# Nanobody variants against a Pseudonocardia DUF6841 domain-containing protein

Target sequence: MTTPADAVAVERSVRAAYTDYVACFQRGDPDATAAYFTAPLLRVADGRTTVHPTADDVRRMLAGMTQRLDALGYSGSSVASLEVSVLDRTAALVRSRGTRHDRAGATLQAFDVLYLVVRPGADASWRITTLVSVRGAP

Starting nanobody, numbered sequentially along the chain: DVQLVESGGGVVQPGGSLRLSCVASGYTEGILHAGWYRQAPGKEREKVAHILANGAALYADSAKGRFTISRDESKNTVYLQMNSLRPEDTAAYYCRAFDASSNKFYWGQGTLVTVSS

The predicted pose of the binder on its target:
């Protein structure tokens, strides 16, 4: 059961975890970035679901993503909008919108991602179990 | 103004233990992501352990099983408990912590650990 005070505390902890996740991602810290995901991980885009069953599969997916962004000159992300919807003490939705840019500040691509984050209990670590890349307007 | 101050270093015999502390000041949201690095003379600074904002702890292979990172949010402090110390652990140990308000990592000035008989 989630009280109003509990919901505020959960939202705060989810926002902190997500902020740190983005920082780890843009620095290219693969071990820290991977620690923000569950295995299995579901990725959804363009009506398709891709499953990454194991921690090694998740790590390989993140490495591939990092390699592709590095090839474009990726330097960091700017989060323009961050919406958190608390479901209960163990689950929340995070909708993050923004841009990725190179070292000169040029926009490489926009992102719009909905994350389902979970933890097995109140003292456990928040981790992403599903992410949805949103590709267009409804 | 963000500052990190390490303490707890010293001289200890092989097999001994030390507990390092890193106290942060000027952080408005408290310590979220912090870690310990070390630098032996003539070597590059290397990551030893870090703790993420979600509470996950990560360790270098050289530290696993011997060192434990933890934090006390009420004291704005990060700890490194070092057990079963070896001469090769001799180094200056540095705290590094992330400040969300400035979107930057900061370094402490270091505390010296010497492991020798």
């Amino acid at each position: 059961m989630t009280t109003p005070a509990d919901a505020v505390a959960v939202e705060r902890s989810v926002r902190a975890a997500y902020t740190d996740y983005v920082a780890c991602f843009q620095r290219g810290d693969p071990d820290a970035t991977a620690a923000y995901f569950t295995a299995p991980l579901l990725r959804v885009a363009d009506g398709r679901t891709t499953v990454h069953p194991t921690a090694d599969d998740v790590r390989r997916m993140l490495a591939g993503m990092t390699q592709r962004l590095d090839a474009l000159g990726y330097s960091g992300s700017s989060v323009a909008s961050l919406e958190v919807s608390v479901l209960d003490r163990t689950a929340a939705l995070v909708r993050s919108r923004g841009t990725r840019h190179d070292r000169a500040g040029a926009t490489l691509q926009a992102f719009d991602v909905l994350y389902l984050v979970v933890r097995p209990g109140a003292d456990a670590s928040w981790r992403i179990t599903t992410l949805v890349s949103v590709r267009g307007a409804p | 103004d963000v500052q990190l101050v390490e303490s707890g270093g010293g001289v200890v015999q092989p097999g001994g233990s030390l507990r390092l502390s890193c106290v942060a000041s000027g952080y408005t949201e408290g310590i979220l992501h912090a870690g310990w690095y070390r630098q032996a003379p003539g070597k590059e600074r290397e990551k030893v352990a870090h703790i993420l904002a979600n509470g996950a702890a990560l360790y270098a292979d050289s530290a696993k099983g011997r060192f434990t990172i933890s934090r006390d949010e009420s004291k704005n402090t990060v700890y490194l408990q070092m057990n079963s110390l070896r001469p090769e652990d001799t180094a200056a140990y540095y705290c590094r912590a992330f400040d969300a308000s400035s979107n930057k990592f900061y370094w402490g000035q270091g505390t010296l650990v010497t492991v020798s008989s």

All structures here, and all verdicts on whether an edit changes binding, are computed rather than measured.

## CDR2 and its neighbours

Q: What happens when the nanobody takes L32->R, L52->D, L58->Y and F105->E together?

A: The variant ranks far worse than the start and has no reliable pose. The original side chains rest against the target: L32 on A16, L52 on A32 and Y36, L58 on D31 and A32, and F105 on R27. Three of these nonpolar groups become charged, which may spoil the packing, but no edit can be singled out.

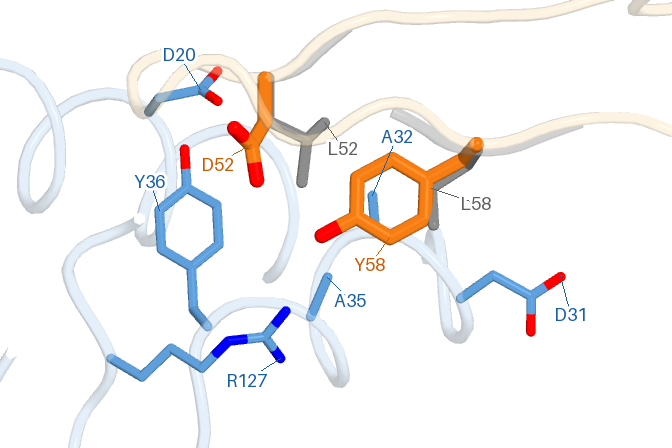
L52->D and L58->Y are overlaid on the earlier pose near target D31, A32 and Y36, with old side chains gray, new ones orange and target residues blue. Each close-up shows one of several predicted models, with close polar atoms joined by dashes; the text counts only contacts that most of the models share.

Q: What does L52->V do alone?

A: It is predicted to bind far more weakly, with no dependable placement. Valine is still hydrophobic but is shorter and branches closer to the backbone, so leucine's reach to target A32 and Y36 probably matters.

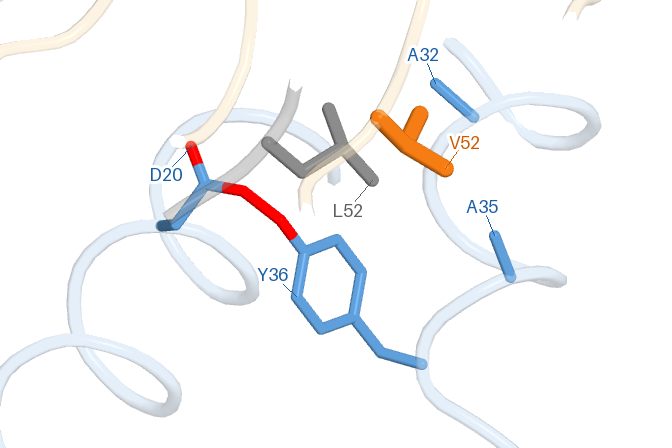
L52->V is shown with target A32, A35 and Y36.

Q: How do A56->E and L58->Y fare?

A: The pair scores far below the start, and its pose is uncertain. Nanobody A56 had a backbone hydrogen bond to target S125, while L58 lay against target D31 and A32. Added charge or bulk could be responsible.

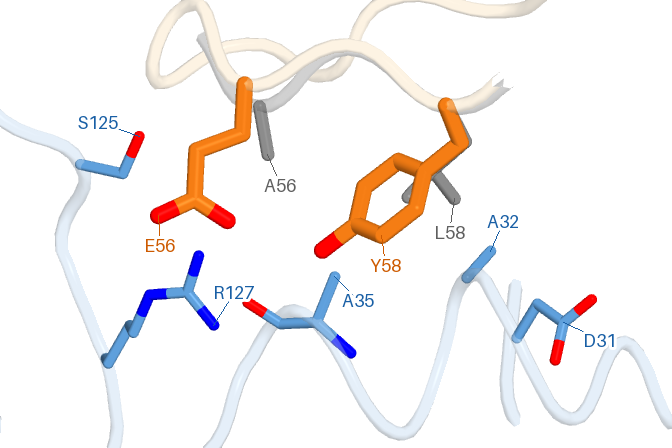
A56->E and L58->Y are superimposed on the earlier pose beside target D31, A32 and S125.

## CDR1 and CDR2

Q: What comes of G30->S in CDR1?

A: The predicted effect is positive, and this becomes the running best. Neither residue keeps a stable contact with the target, so contacts do not explain the gain. Serine may restrain the loop more than glycine does.

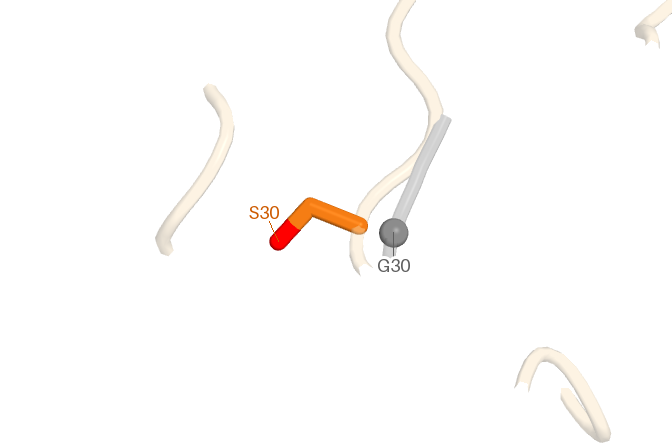
G30->S is shown, with no target residue near enough to draw.

Q: How does H33->R compare with the running best?

A: It ranks far worse, and no convincing complex emerges. Nanobody H33 lies against target D20 and hydrogen-bonds to it. Arginine could in principle pair with that aspartate, but it may be too long for the space.

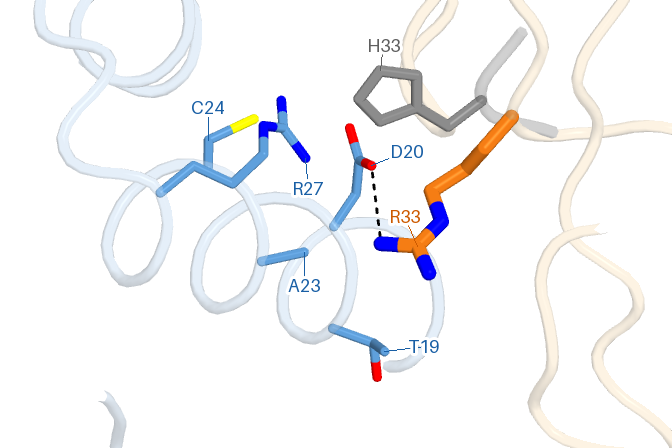
H33->R is shown with target D20, A23 and R27.

Q: What about N54->H in CDR2?

A: It is predicted to impair binding greatly, leaving the pose unresolved. Nanobody N54 hydrogen-bonds to the backbone of target A35 and W126, makes further backbone-mediated bonds with Y36 and S125, and nestles against Y36, S125 and W126. A larger ring probably cannot reproduce the amide's geometry.

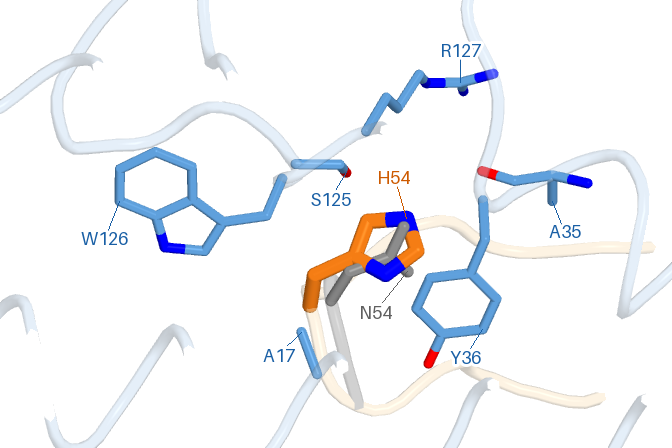
N54->H is placed on the earlier pose among target A35, Y36, S125 and W126.

Q: What follows from L32->F with L58->F?

A: The variant scores far below the running best and lacks a trustworthy pose. Nanobody L32 only grazed target A16, while L58 rested on target D31 and A32. Both edits preserve hydrophobicity, which suggests a problem of shape at one or both sites.

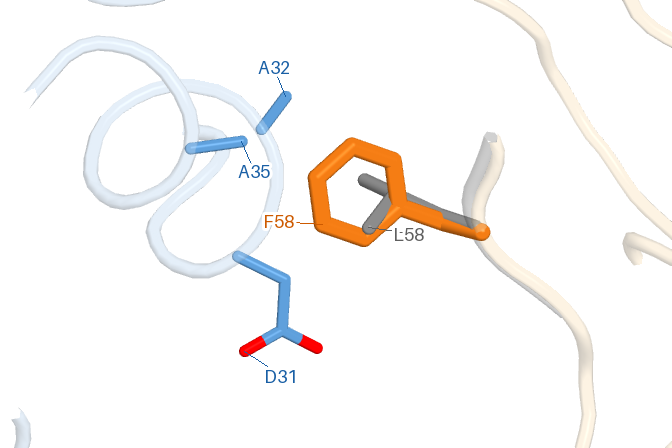
L58->F is overlaid on the earlier pose near target D31, A32 and A35.

## CDR3 and the neighbouring loops

Q: What do F98->W and A100->S do?

A: The variant is predicted to bind more tightly and becomes the running best, keeping S30. Nanobody F98 touched target A23, and the broader tryptophan reaches R27 as well. Position 100 has no lasting contact before or after. Extra aromatic coverage is a plausible explanation, though neither edit is tested alone.

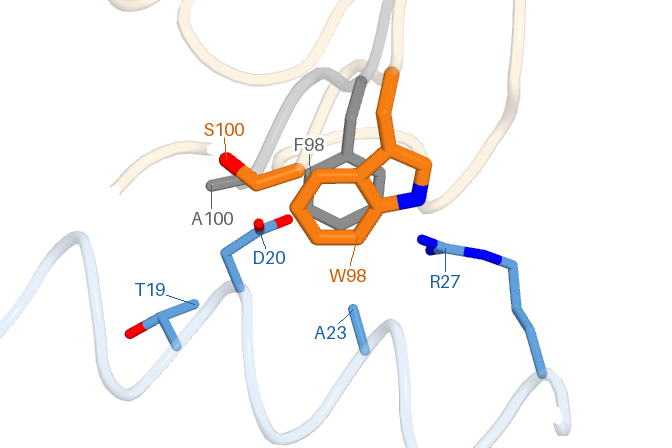
F98->W and A100->S are shown with target T19, D20, A23 and R27.

Q: What is the result of adding H33->S, A34->M, A56->V and S101->E?

A: The variant ranks better, and all four edits carry forward into the running best. Nanobody S33 gives up histidine's hydrogen bond and only brushes target D20. V56 leans on target A35, whereas A56 had a backbone bond to target S125. Positions 34 and 101 still make no persistent contact, but the unedited L32 now settles against target A16 and T19.

The new nonpolar contacts may outweigh the lost bonds, although the credit cannot be divided. The H33 bond is dispensable here, which suggests that the earlier arginine did more than remove it.

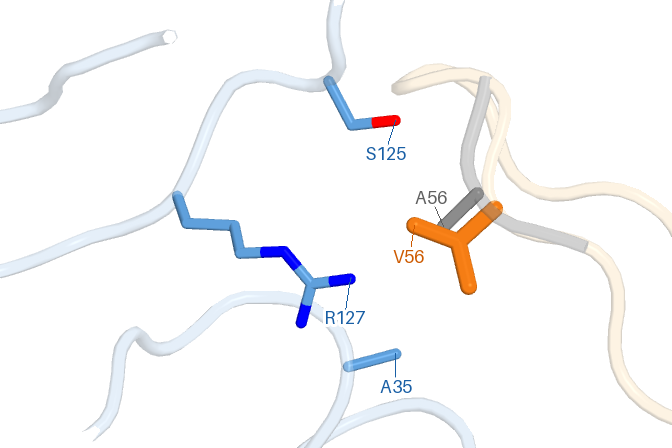
A56->V is shown with target A35, S125 and R127.

Q: How does F105->I perform?

A: The predicted effect is negative, so F105 stays. Its ring lies against target R27, a contact that isoleucine does not maintain. A flat aromatic face probably suits arginine's long chain and planar charged tip better than a short, branched group does.

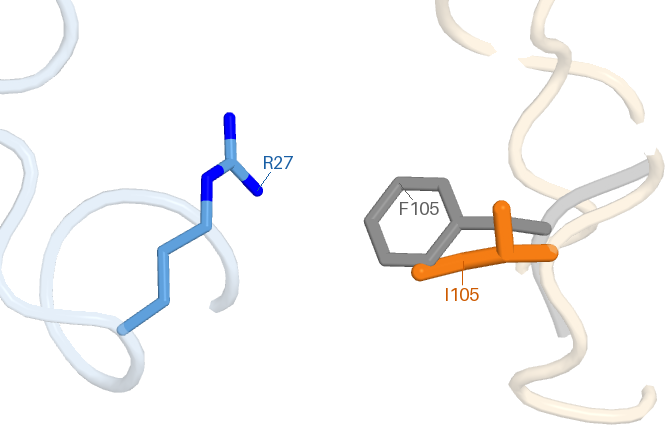
F105->I is shown beside target R27.

## The loops facing the target's helices

Q: What happens with L32->P and G55->F?

A: The variant is predicted to bind far more weakly, with no settled pose. Nanobody L32 covered target A16 and T19, while G55 made only glancing contact with target S125. Introducing proline or replacing glycine restricts the backbone, so either loop might be distorted.

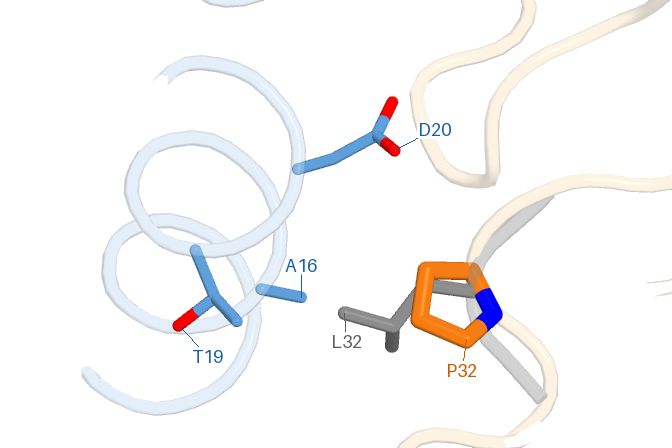
L32->P is superimposed on the earlier pose near target A16, T19 and D20.

Q: What about combining L32->F, H50->E, L52->T and N54->D?

A: This ranks far worse and cannot be placed reliably. Besides altering the nanobody's L32 and L52 packing, it puts an acid at position 50, which skimmed target D29 and A32. Aspartate at 54 also lacks the amide that can donate hydrogen bonds to the backbone of target A35 and W126. Any of these changes could contribute.

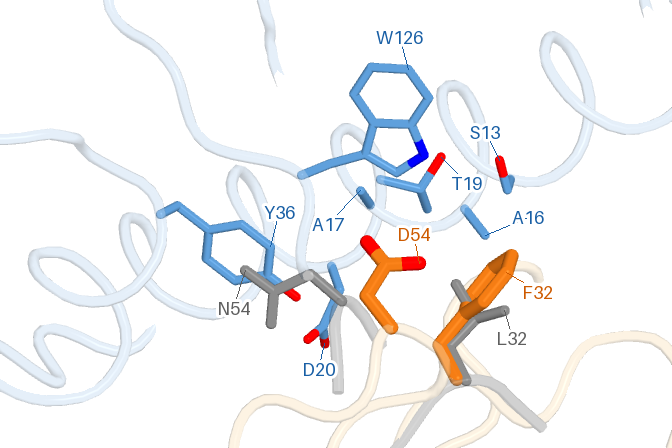
N54->D and L32->F are overlaid on the earlier pose with target A16, T19, Y36 and W126.

Q: How does a variant with L52->R, N54->K, S100->R and F105->L compare?

A: It scores far below the running best, and its pose is undetermined. Long, charged side chains replace the nanobody's L52 and N54, both fitted against target Y36, and S100, which just reached target T19. The ring over target R27 also goes. Positive charge might seem to suit nearby target D20, but it probably cannot make up for the lost fit.

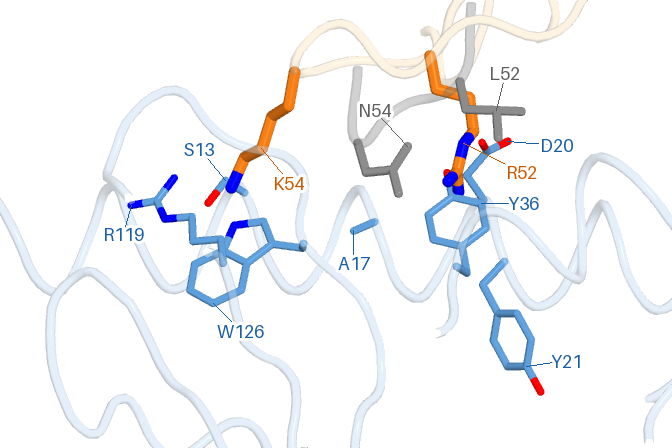
L52->R and N54->K are placed on the earlier pose near target D20, Y36 and W126.

Q: What does L52->G do by itself?

A: The predicted effect is strongly negative, and no credible pose remains. Glycine removes the side chain that met target A32 and Y36. Together with the valine result, this suggests that the site needs a full-length hydrophobic group.

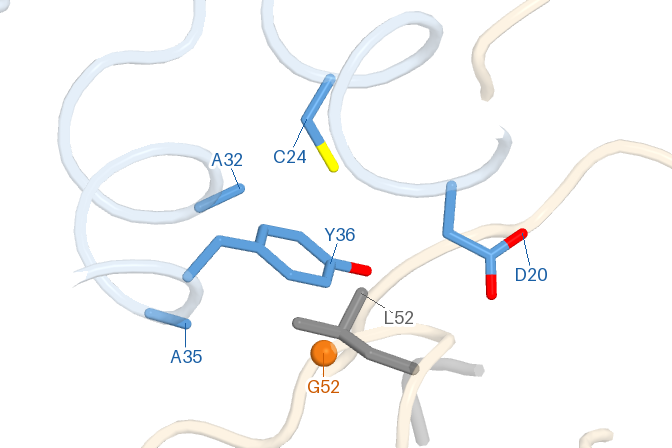
L52->G is shown with target A32, A35 and Y36.

Q: How do L32->I and L58->V fare?

A: They are predicted to impair binding severely, leaving the complex ill-defined. Nanobody L32 sat on target A16 and T19, and L58 on target A32. Both replacements branch next to the backbone, which may disturb the fit at either site.

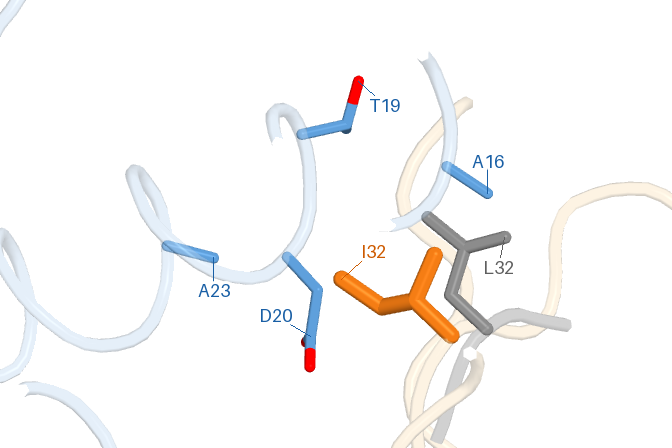
L32->I is overlaid on the earlier pose beside target A16, T19 and D20.

## The whole interface

The overall best carries G30->S, H33->S, A34->M, A56->V, F98->W, A100->S and S101->E. It ranks far better than the start, and its interface is predicted with confidence.

Final nanobody: DVQLVESGGGVVQPGGSLRLSCVASGYTESILSMGWYRQAPGKEREKVAHILANGVALYADSAKGRFTISRDESKNTVYLQMNSLRPEDTAAYYCRAWDSESNKFYWGQGTLVTVSS

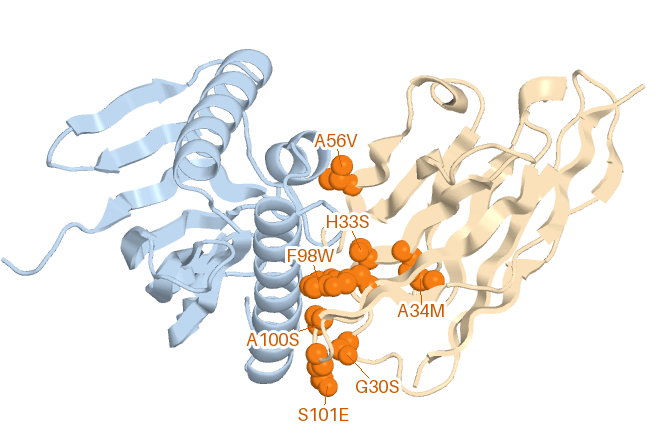
The final complex shows the target in pale blue and the nanobody in pale orange, with side chains that differ from the start as orange spheres.

The predictions favor a closely fitted CDR2, with leucine at 52 against target A32 and Y36, and asparagine at 54 bonding to the backbone of target A35 and W126. The nanobody's A53 adds backbone hydrogen bonds to target D20 and Y36, and its framework K47 forms a salt bridge with target D29, though neither is varied.

Around this core, the predictions favor an aromatic ring at nanobody 105 over target R27. With less certainty, because these positions change only alongside others, they favor leucine at 32 against target A16 and T19, valine at 56 against A35, leucine at 58 against A32, and tryptophan at 98 against A23.

They weigh against shortening nanobody L52, putting histidine at 54 or arginine at 33, and replacing the ring at 105 with isoleucine. Even chemically similar substitutes can rank much worse, so side-chain shape appears to matter here as well as polarity.